# Mutating a minibinder against a bacterial glyoxalase

The target is a bacterial glyoxalase.

Target sequence: MKLNAGIITSKLDETKKFYRDVLGFGVRFESDWYILLHTPDGNDEIAFLQPEHPGQAPVFQPAFNGKGVFLTIEVEDVDAEYKRIKELKIPVVVELKNEDWGDRHFAVVDPNGIGIDFVKHTAPGS

Starting binder: GKKLNIDFEDVITDDDLLKVADEMIEYAKENNPKMLKNVQRLRELFKEGEISFYQVKFLLSMERTRELARQQ

Predicted starting complex, target first:
Amino acid sequence: MKLNAGIITSKLDETKKFYRDVLGFGVRFESDWYILLHTPDGNDEIAFLQPEHPGQAPVFQPAFNGKGVFLTIEVEDVDAEYKRIKELKIPVVVELKNEDWGDRHFAVVDPNGIGIDFVKHTAPGS
Amino acid sequence: GKKLNIDFEDVITDDDLLKVADEMIEYAKENNPKMLKNVQRLRELFKEGEISFYQVKFLLSMERTRELARQQ
């Protein structure tokens, strides 16, 4: 079983630029209505597509409403990622911190309202 | 049009997929430059092994359906 996500949005160009230039994702395929992105290592994919495509079933027609989704991006050096994001002047919505469950993380928001949680997993309280 | 009456249930092998892509390219050369660009890129990525058979089949079917809708 494999999983990827598709997000329906009218903000394709802005989204492509954010994921490519801020998150370092590659663009595997792009058109005027559909964008297939991949993680830097090529192993994971996410798609963004225009709303109201005539070939899509009704459940896939409406645009994402902008709330209640986040992506976890596990990184080797979350402090370096935080510094890089700050240098790019991207607003940070969760400041870099350690959580008592063992994560060190910070978060930004993509153009669609999707939370982007950069995480280094650590052992709690060892 | 008539050249886009493709039953994607009949697209089973890589050769089937490439044949359909080529038919769509020939249609798009005369009819839709955006569709042409999209289908050519999908064909290229598929031949290079960068995108799966099922992803290309899905995306080609969506290009066909959107073009049919545009003509109405």

All structures and effects described here are a model's predictions, plausible but untested by experiment.

## L45F + E50D

Problem: Binder Leu45, in helix 2, rests against target Phe29, and loop residue Glu50 makes a backbone hydrogen bond to target Arg28. What does L45F + E50D do to the starting design, the first parent?

Solution: The predicted effect is negative. Phe45 reaches target Arg28 as well as Phe29, Asp50 keeps the backbone bond, and binder Arg41 gains a hydrogen bond to the backbone of target Glu30. These added contacts leave the decline unexplained.

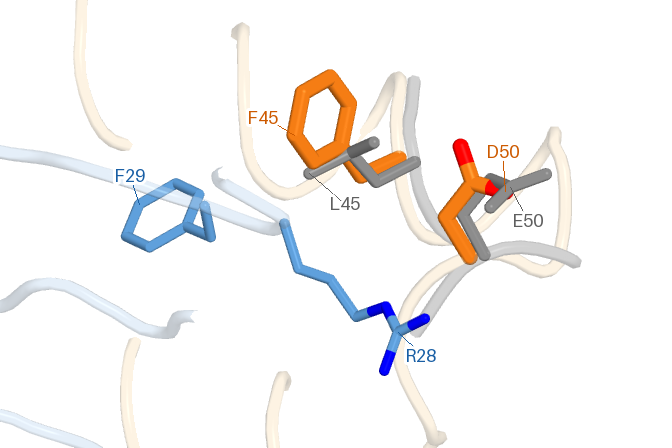
L45F + E50D beside target Arg28 and Phe29, with old side chains gray, new ones orange and target residues blue. In every panel, a dashed line is a polar contact in that particular model; the text goes by what most predictions agree on, which may be fewer bonds.

## L45A + L59Y + M62Y

Problem: Leu45 touches target Phe29. In helix 3, Leu59 meets target Phe29, Trp33 and Tyr34, while Met62 lies against Trp33, His53, Gly55 and Gln56. How does L45A + L59Y + M62Y fare?

Solution: It scores far below the parent, and the model cannot place it reliably. Alanine removes hydrophobic surface, while the rigid tyrosines may crowd sites that suit nonaromatic chains.

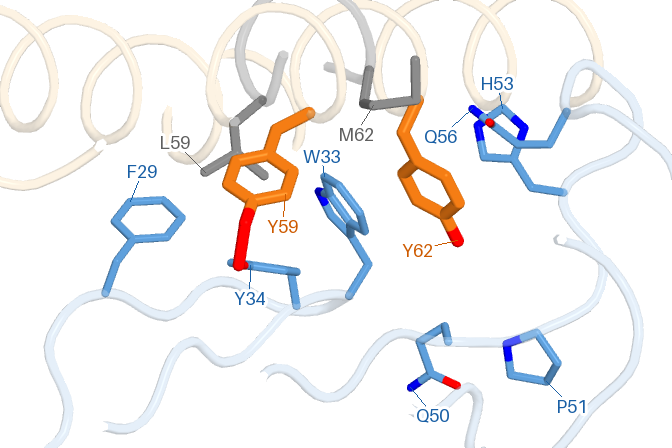
M62Y and L59Y near target Phe29, Trp33, Tyr34, His53 and Gln56.

## K34H + F58T + L59F

Problem: Binder Lys34 grazes target Asp32, Phe58 brushes target Tyr34 and Gln56, and Leu59 sits among the target's aromatic rings. What follows from K34H + F58T + L59F?

Solution: The effect is strongly negative, with no dependable binding arrangement predicted. A ring may be too bulky at 59, though threonine at 58 is also a poor helix former.

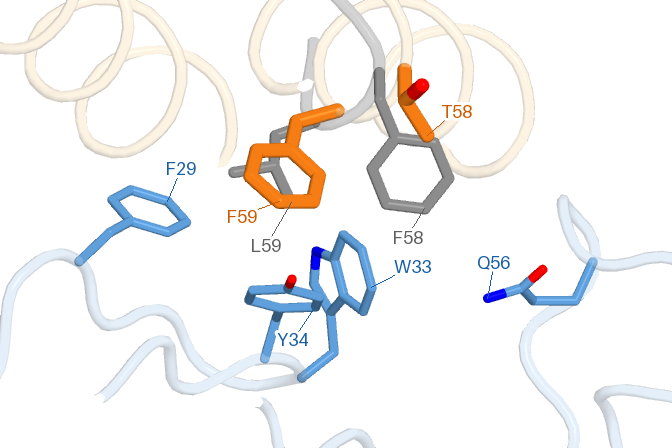
L59F and F58T with target Phe29, Trp33, Tyr34 and Gln56.

## L42I + L45E + R66F

Problem: Leu42 and Leu45 cover target Phe29. Arg66 forms a salt bridge with target Asp32 and leans on Trp33, His53 and Pro54. What about L42I + L45E + R66F?

Solution: This mutant falls far below the parent, and its position is uncertain. Phenylalanine cannot form the salt bridge, and glutamate puts charge at a hydrophobic contact. Either could be costly.

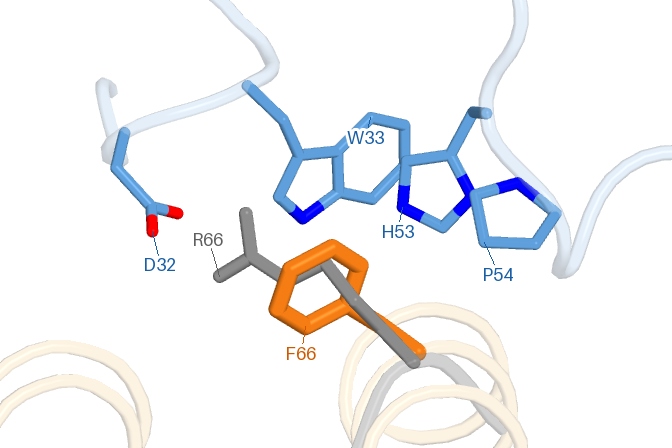
R66F beside target Asp32, Trp33, His53 and Pro54.

## K34R + L45F + Q55E

Problem: Binder Lys34 skims target Asp32, Leu45 contacts target Phe29, and Gln55 in helix 3 hydrogen-bonds to target Glu45. How does K34R + L45F + Q55E compare?

Solution: It scores below the parent and yields no trustworthy complex. Replacing a hydrogen-bond donor with an acid may repel target Glu45, but the other mutations could contribute.

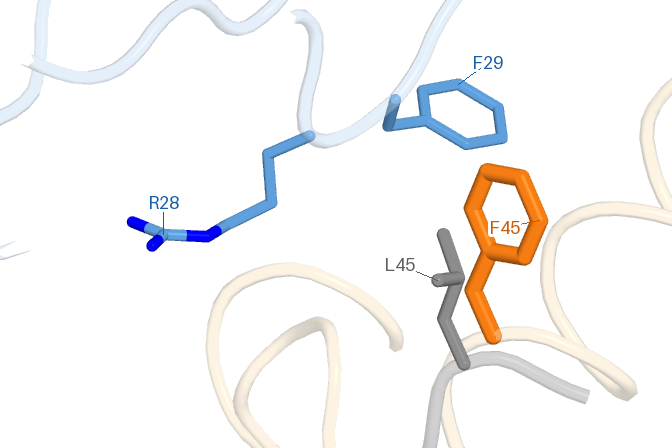
L45F next to target Arg28 and Phe29.

## N38D + Q40K + L59I

Problem: In helix 2, Asn38 touches target Ser31 and hydrogen-bonds to Asp32, while Gln40 has no lasting partner. Leu59 meets target Phe29, Trp33 and Tyr34. What does N38D + Q40K + L59I bring?

Solution: The predicted effect is positive, and this mutant becomes the parent. Asp38 touches target Phe29 and Ser31, despite sitting near the like-charged Asp32. Lys40 stays free. Ile59 keeps target Phe29 and Tyr34 but leaves Trp33. Binder Glu63 now lies against that tryptophan and is no longer close to target Asp32. This repacking may help, though no single mutation can be credited.

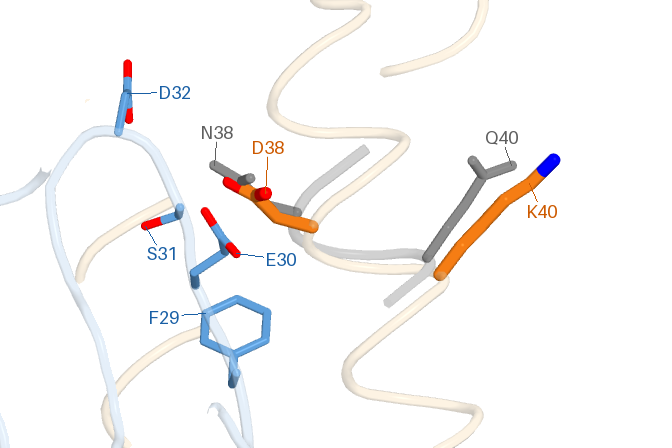
N38D and Q40K with target Phe29, Glu30, Ser31 and Asp32.

## L45Y + T65H

Problem: Leu45 rests on target Phe29, and Thr65 in helix 3 on target Gly55. What happens with L45Y + T65H?

Solution: The score drops far below the parent's. Tyr45 adds target Arg28, His65 keeps Gly55, and binder Lys34 settles against target Asp32. However, Asp38 and Arg41 lose target Phe29, and Arg66 loses His53. The larger side chains may prop the helices away from the surface.

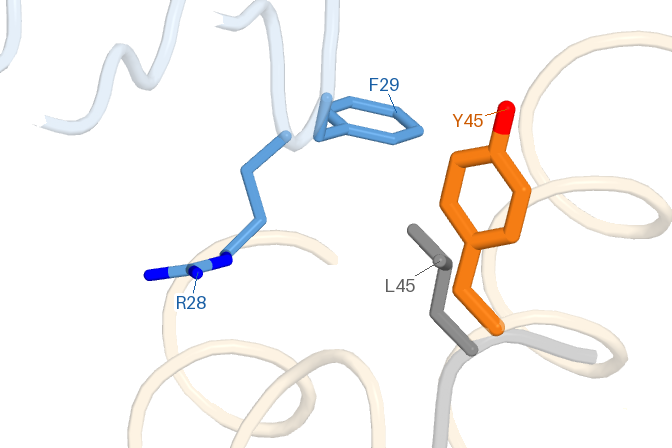
L45Y beside target Arg28 and Phe29.

## L42F + Q55G

Problem: Leu42 presses against target Phe29, and Gln55 bonds to target Glu45. What is the effect of L42F + Q55G?

Solution: It is strongly negative, and the model finds no convincing placement. Glycine removes the hydrogen-bonding side chain and tends to loosen helices, while phenylalanine may overfill the space by target Phe29.

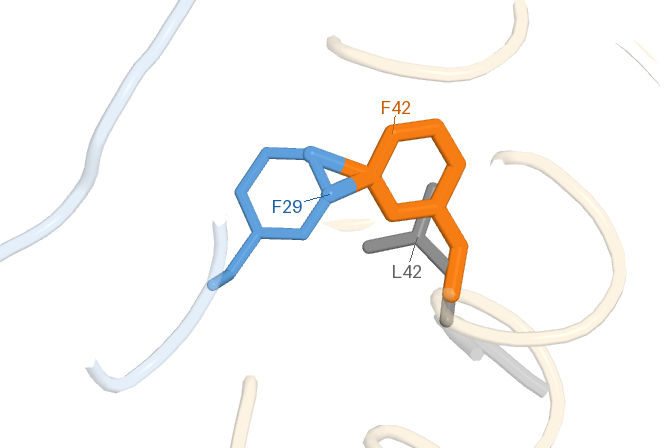
L42F next to target Phe29.

## R41L + F58M

Problem: Arg41 in helix 2 lies along target Phe29, and in this parent Phe58 contacts target Tyr34 and Leu49. Where does R41L + F58M land?

Solution: It scores below the parent. Leu41 keeps target Phe29, and Met58 keeps Tyr34 but loses Leu49. A flexible chain may fill that hydrophobic patch less well than a ring.

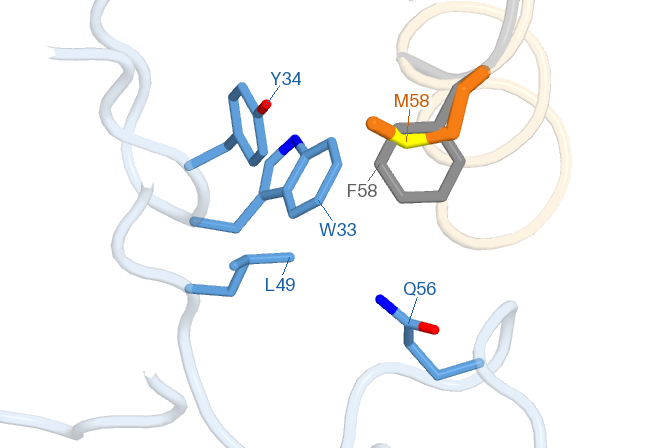
F58M among target Trp33, Tyr34, Leu49 and Gln56.

## L45F + I51F

Problem: Leu45 touches target Phe29, and loop residue Ile51 sits against target Leu36. How does L45F + I51F perform?

Solution: The predicted effect is large and negative, leaving the binder's position unresolved. Two added rings may be more than this edge of the target's sheet can accommodate.

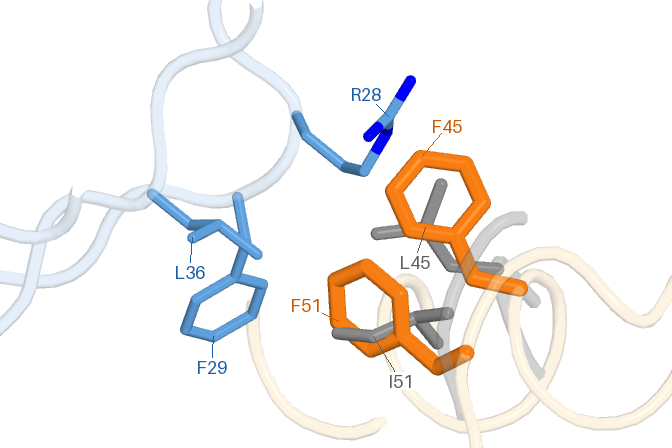
I51F and L45F with target Arg28, Phe29 and Leu36.

## I51V + Q55M

Problem: Ile51 contacts target Leu36, and Gln55 hydrogen-bonds to target Glu45. What comes of I51V + Q55M?

Solution: The mutant scores far below the parent. Val51 trades target Leu36 for Arg28, and Met55 touches target Tyr34 but loses the hydrogen bond. Binder Glu50 gains a salt bridge to target Arg28, while Arg41 leaves Phe29. The new contacts apparently cannot replace the old.

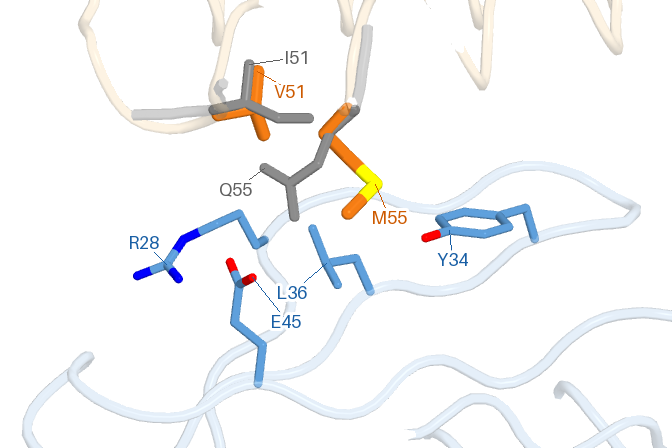
Q55M and I51V with target Arg28, Tyr34, Leu36 and Glu45.

## L42P + I59V

Problem: Leu42 and Ile59 both meet target Phe29, and Ile59 also reaches target Tyr34. What does L42P + I59V do?

Solution: Its predicted effect is strongly negative, and no reliable complex emerges. Proline probably disrupts helix 2, and valine offers the rings less surface.

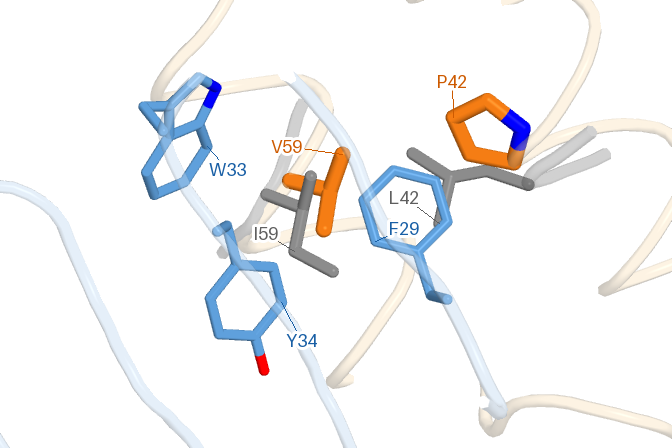
I59V and L42P near target Phe29, Trp33 and Tyr34.

## L45R + A69F

Problem: Leu45 covers target Phe29, and Ala69 in helix 3 touches target Pro54. How does L45R + A69F score?

Solution: It comes in below the parent. Arg45 hydrogen-bonds to the backbone of target Arg28 but gives up Phe29, as does binder Asp38. Phe69 finds no partner beyond target Pro54. Uncovering Phe29 is a likely cost.

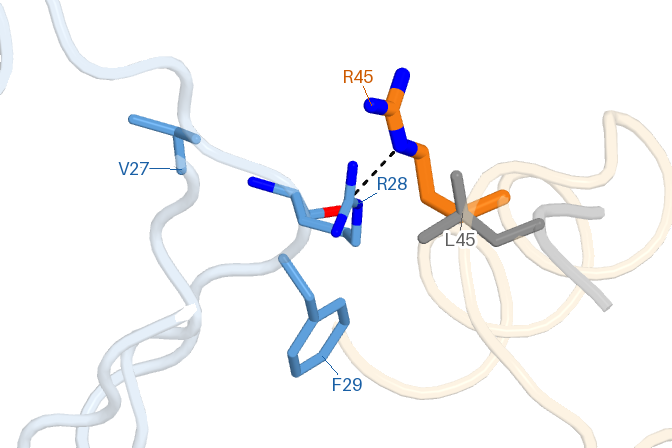
L45R beside target Val27, Arg28 and Phe29.

## K34S + Y54S

Problem: Binder Lys34, in helix 2, only grazes target Asp32, and Tyr54, in helix 3, has no steady contact. What results from K34S + Y54S?

Solution: The mutant scores above the parent and replaces it. Ser34 still just brushes target Asp32, and Ser54 remains unengaged, so the contacts do not explain the gain.

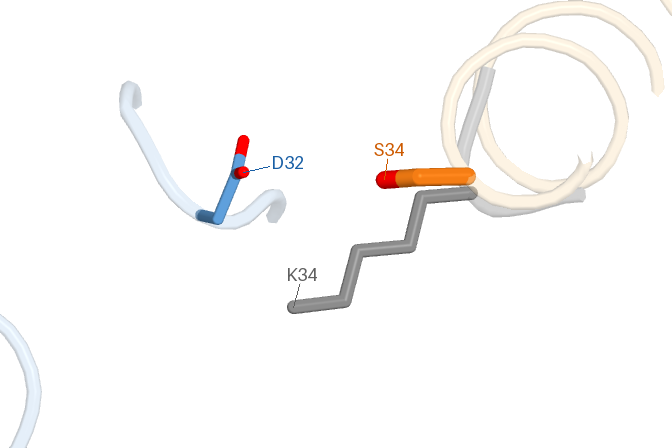
K34S near target Asp32.

## S34K + D38L

Problem: Binder Ser34 skims target Asp32, while Asp38 touches target Phe29 and lies near the negative charge of Asp32. What is predicted for S34K + D38L?

Solution: The effect is strongly negative. Lys34 makes no lasting contact, and Leu38 touches target Phe29 and Ser31. Meanwhile, Glu63 stops lying against target Trp33, and Arg66 loses His53. Although the like-charge pair is gone, the mutations may unsettle helix 3.

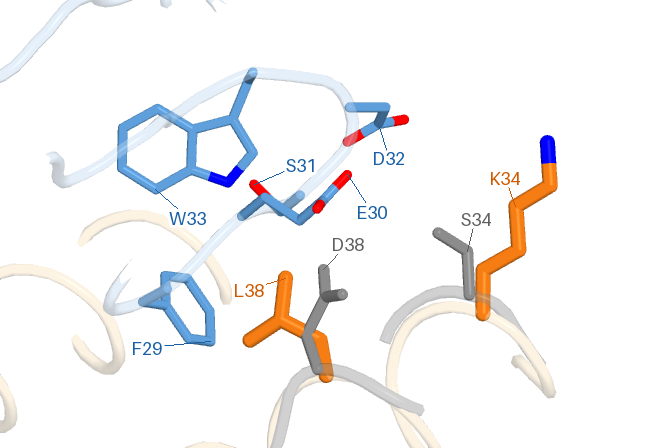
D38L and S34K with target Phe29, Ser31, Asp32 and Trp33.

## V39A + T65A

Problem: Val39 in helix 2 has no steady target partner, and Thr65 rests on target Gly55. How does V39A + T65A compare?

Solution: The predicted effect is positive, making this the new parent. Ala39 stays out of contact, Ala65 only brushes target Gly55, and Arg66 loses target His53. With no contacts gained, the benefit may lie in alanine suiting a helix better than beta-branched valine or threonine.

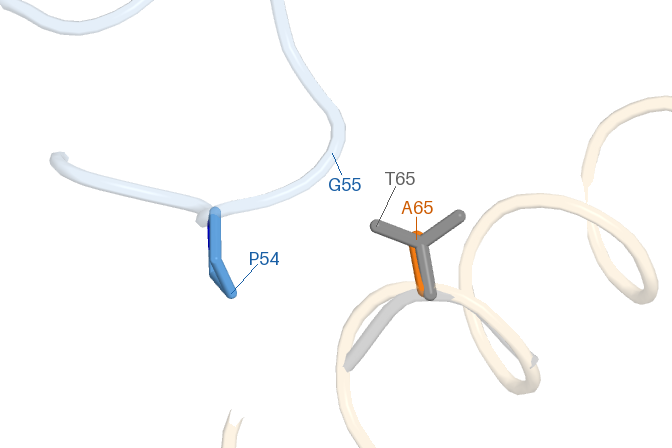
T65A beside target Pro54 and Gly55.

## R41E + E63D

Problem: Arg41 lies along target Phe29, and Glu63 both hydrogen-bonds to and leans on target Trp33. What does R41E + E63D change?

Solution: It scores about level with the parent, which is retained. Glu41 still touches target Phe29, and the shorter Asp63 keeps only the hydrogen bond. Binder Lys37 gains a bond to the backbone of target Glu30, and Phe58 reaches target Trp33. Gains and losses may cancel.

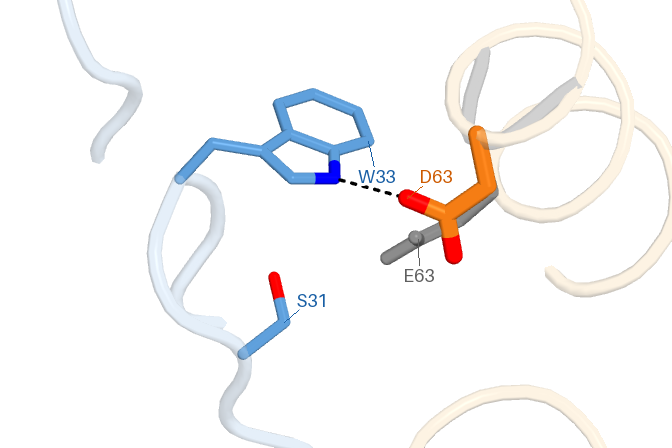
E63D with target Ser31 and Trp33.

## The resulting design

The best design carries K34S + N38D + V39A + Q40K + Y54S + L59I + T65A. It scores far above the start, with a confidently predicted interface.

Final binder: GKKLNIDFEDVITDDDLLKVADEMIEYAKENNPSMLKDAKRLRELFKEGEISFSQVKFILSMERARELARQQ

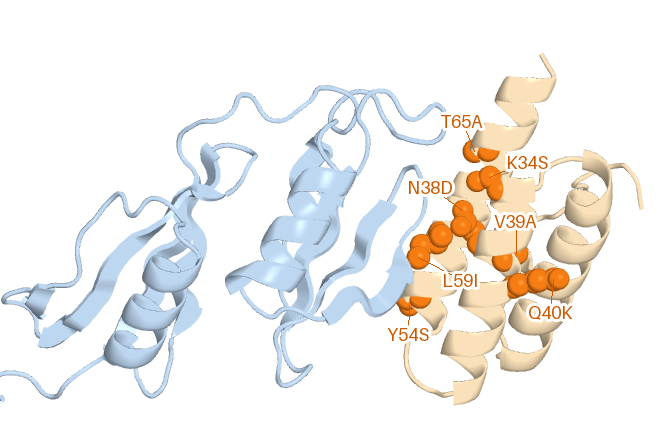
The final complex, with the target pale blue, the binder pale orange and side chains that differ from the start as orange spheres.

## What this target wants

The predictions favor medium-sized aliphatic side chains around target Phe29: Leu42, Leu45 and Ile59, flanked by Asp38 and Arg41. Nearby, binder Ile51 covers target Leu36, and the ring of Phe58 meets target Tyr34. Flexible Met62 spans target Trp33, His53, Gly55 and Gln56, while Ala69 touches Pro54.

The favored polar contacts link binder Gln55 to target Glu45, Glu63 to Trp33, Arg66 to Asp32, and the Glu50 backbone to Arg28. Glutamate at binder position 41 and aspartate at 63 appear tolerated together, and small residues suit 34, 39, 54 and 65.

The predictions argue against aromatic rings at binder positions 42, 45, 51, 59 and 62, charge at 45, proline at 42, leucine at 38, and replacing Gln55 or Arg66. Every mutant combines several mutations, so these preferences are inferences about individual positions.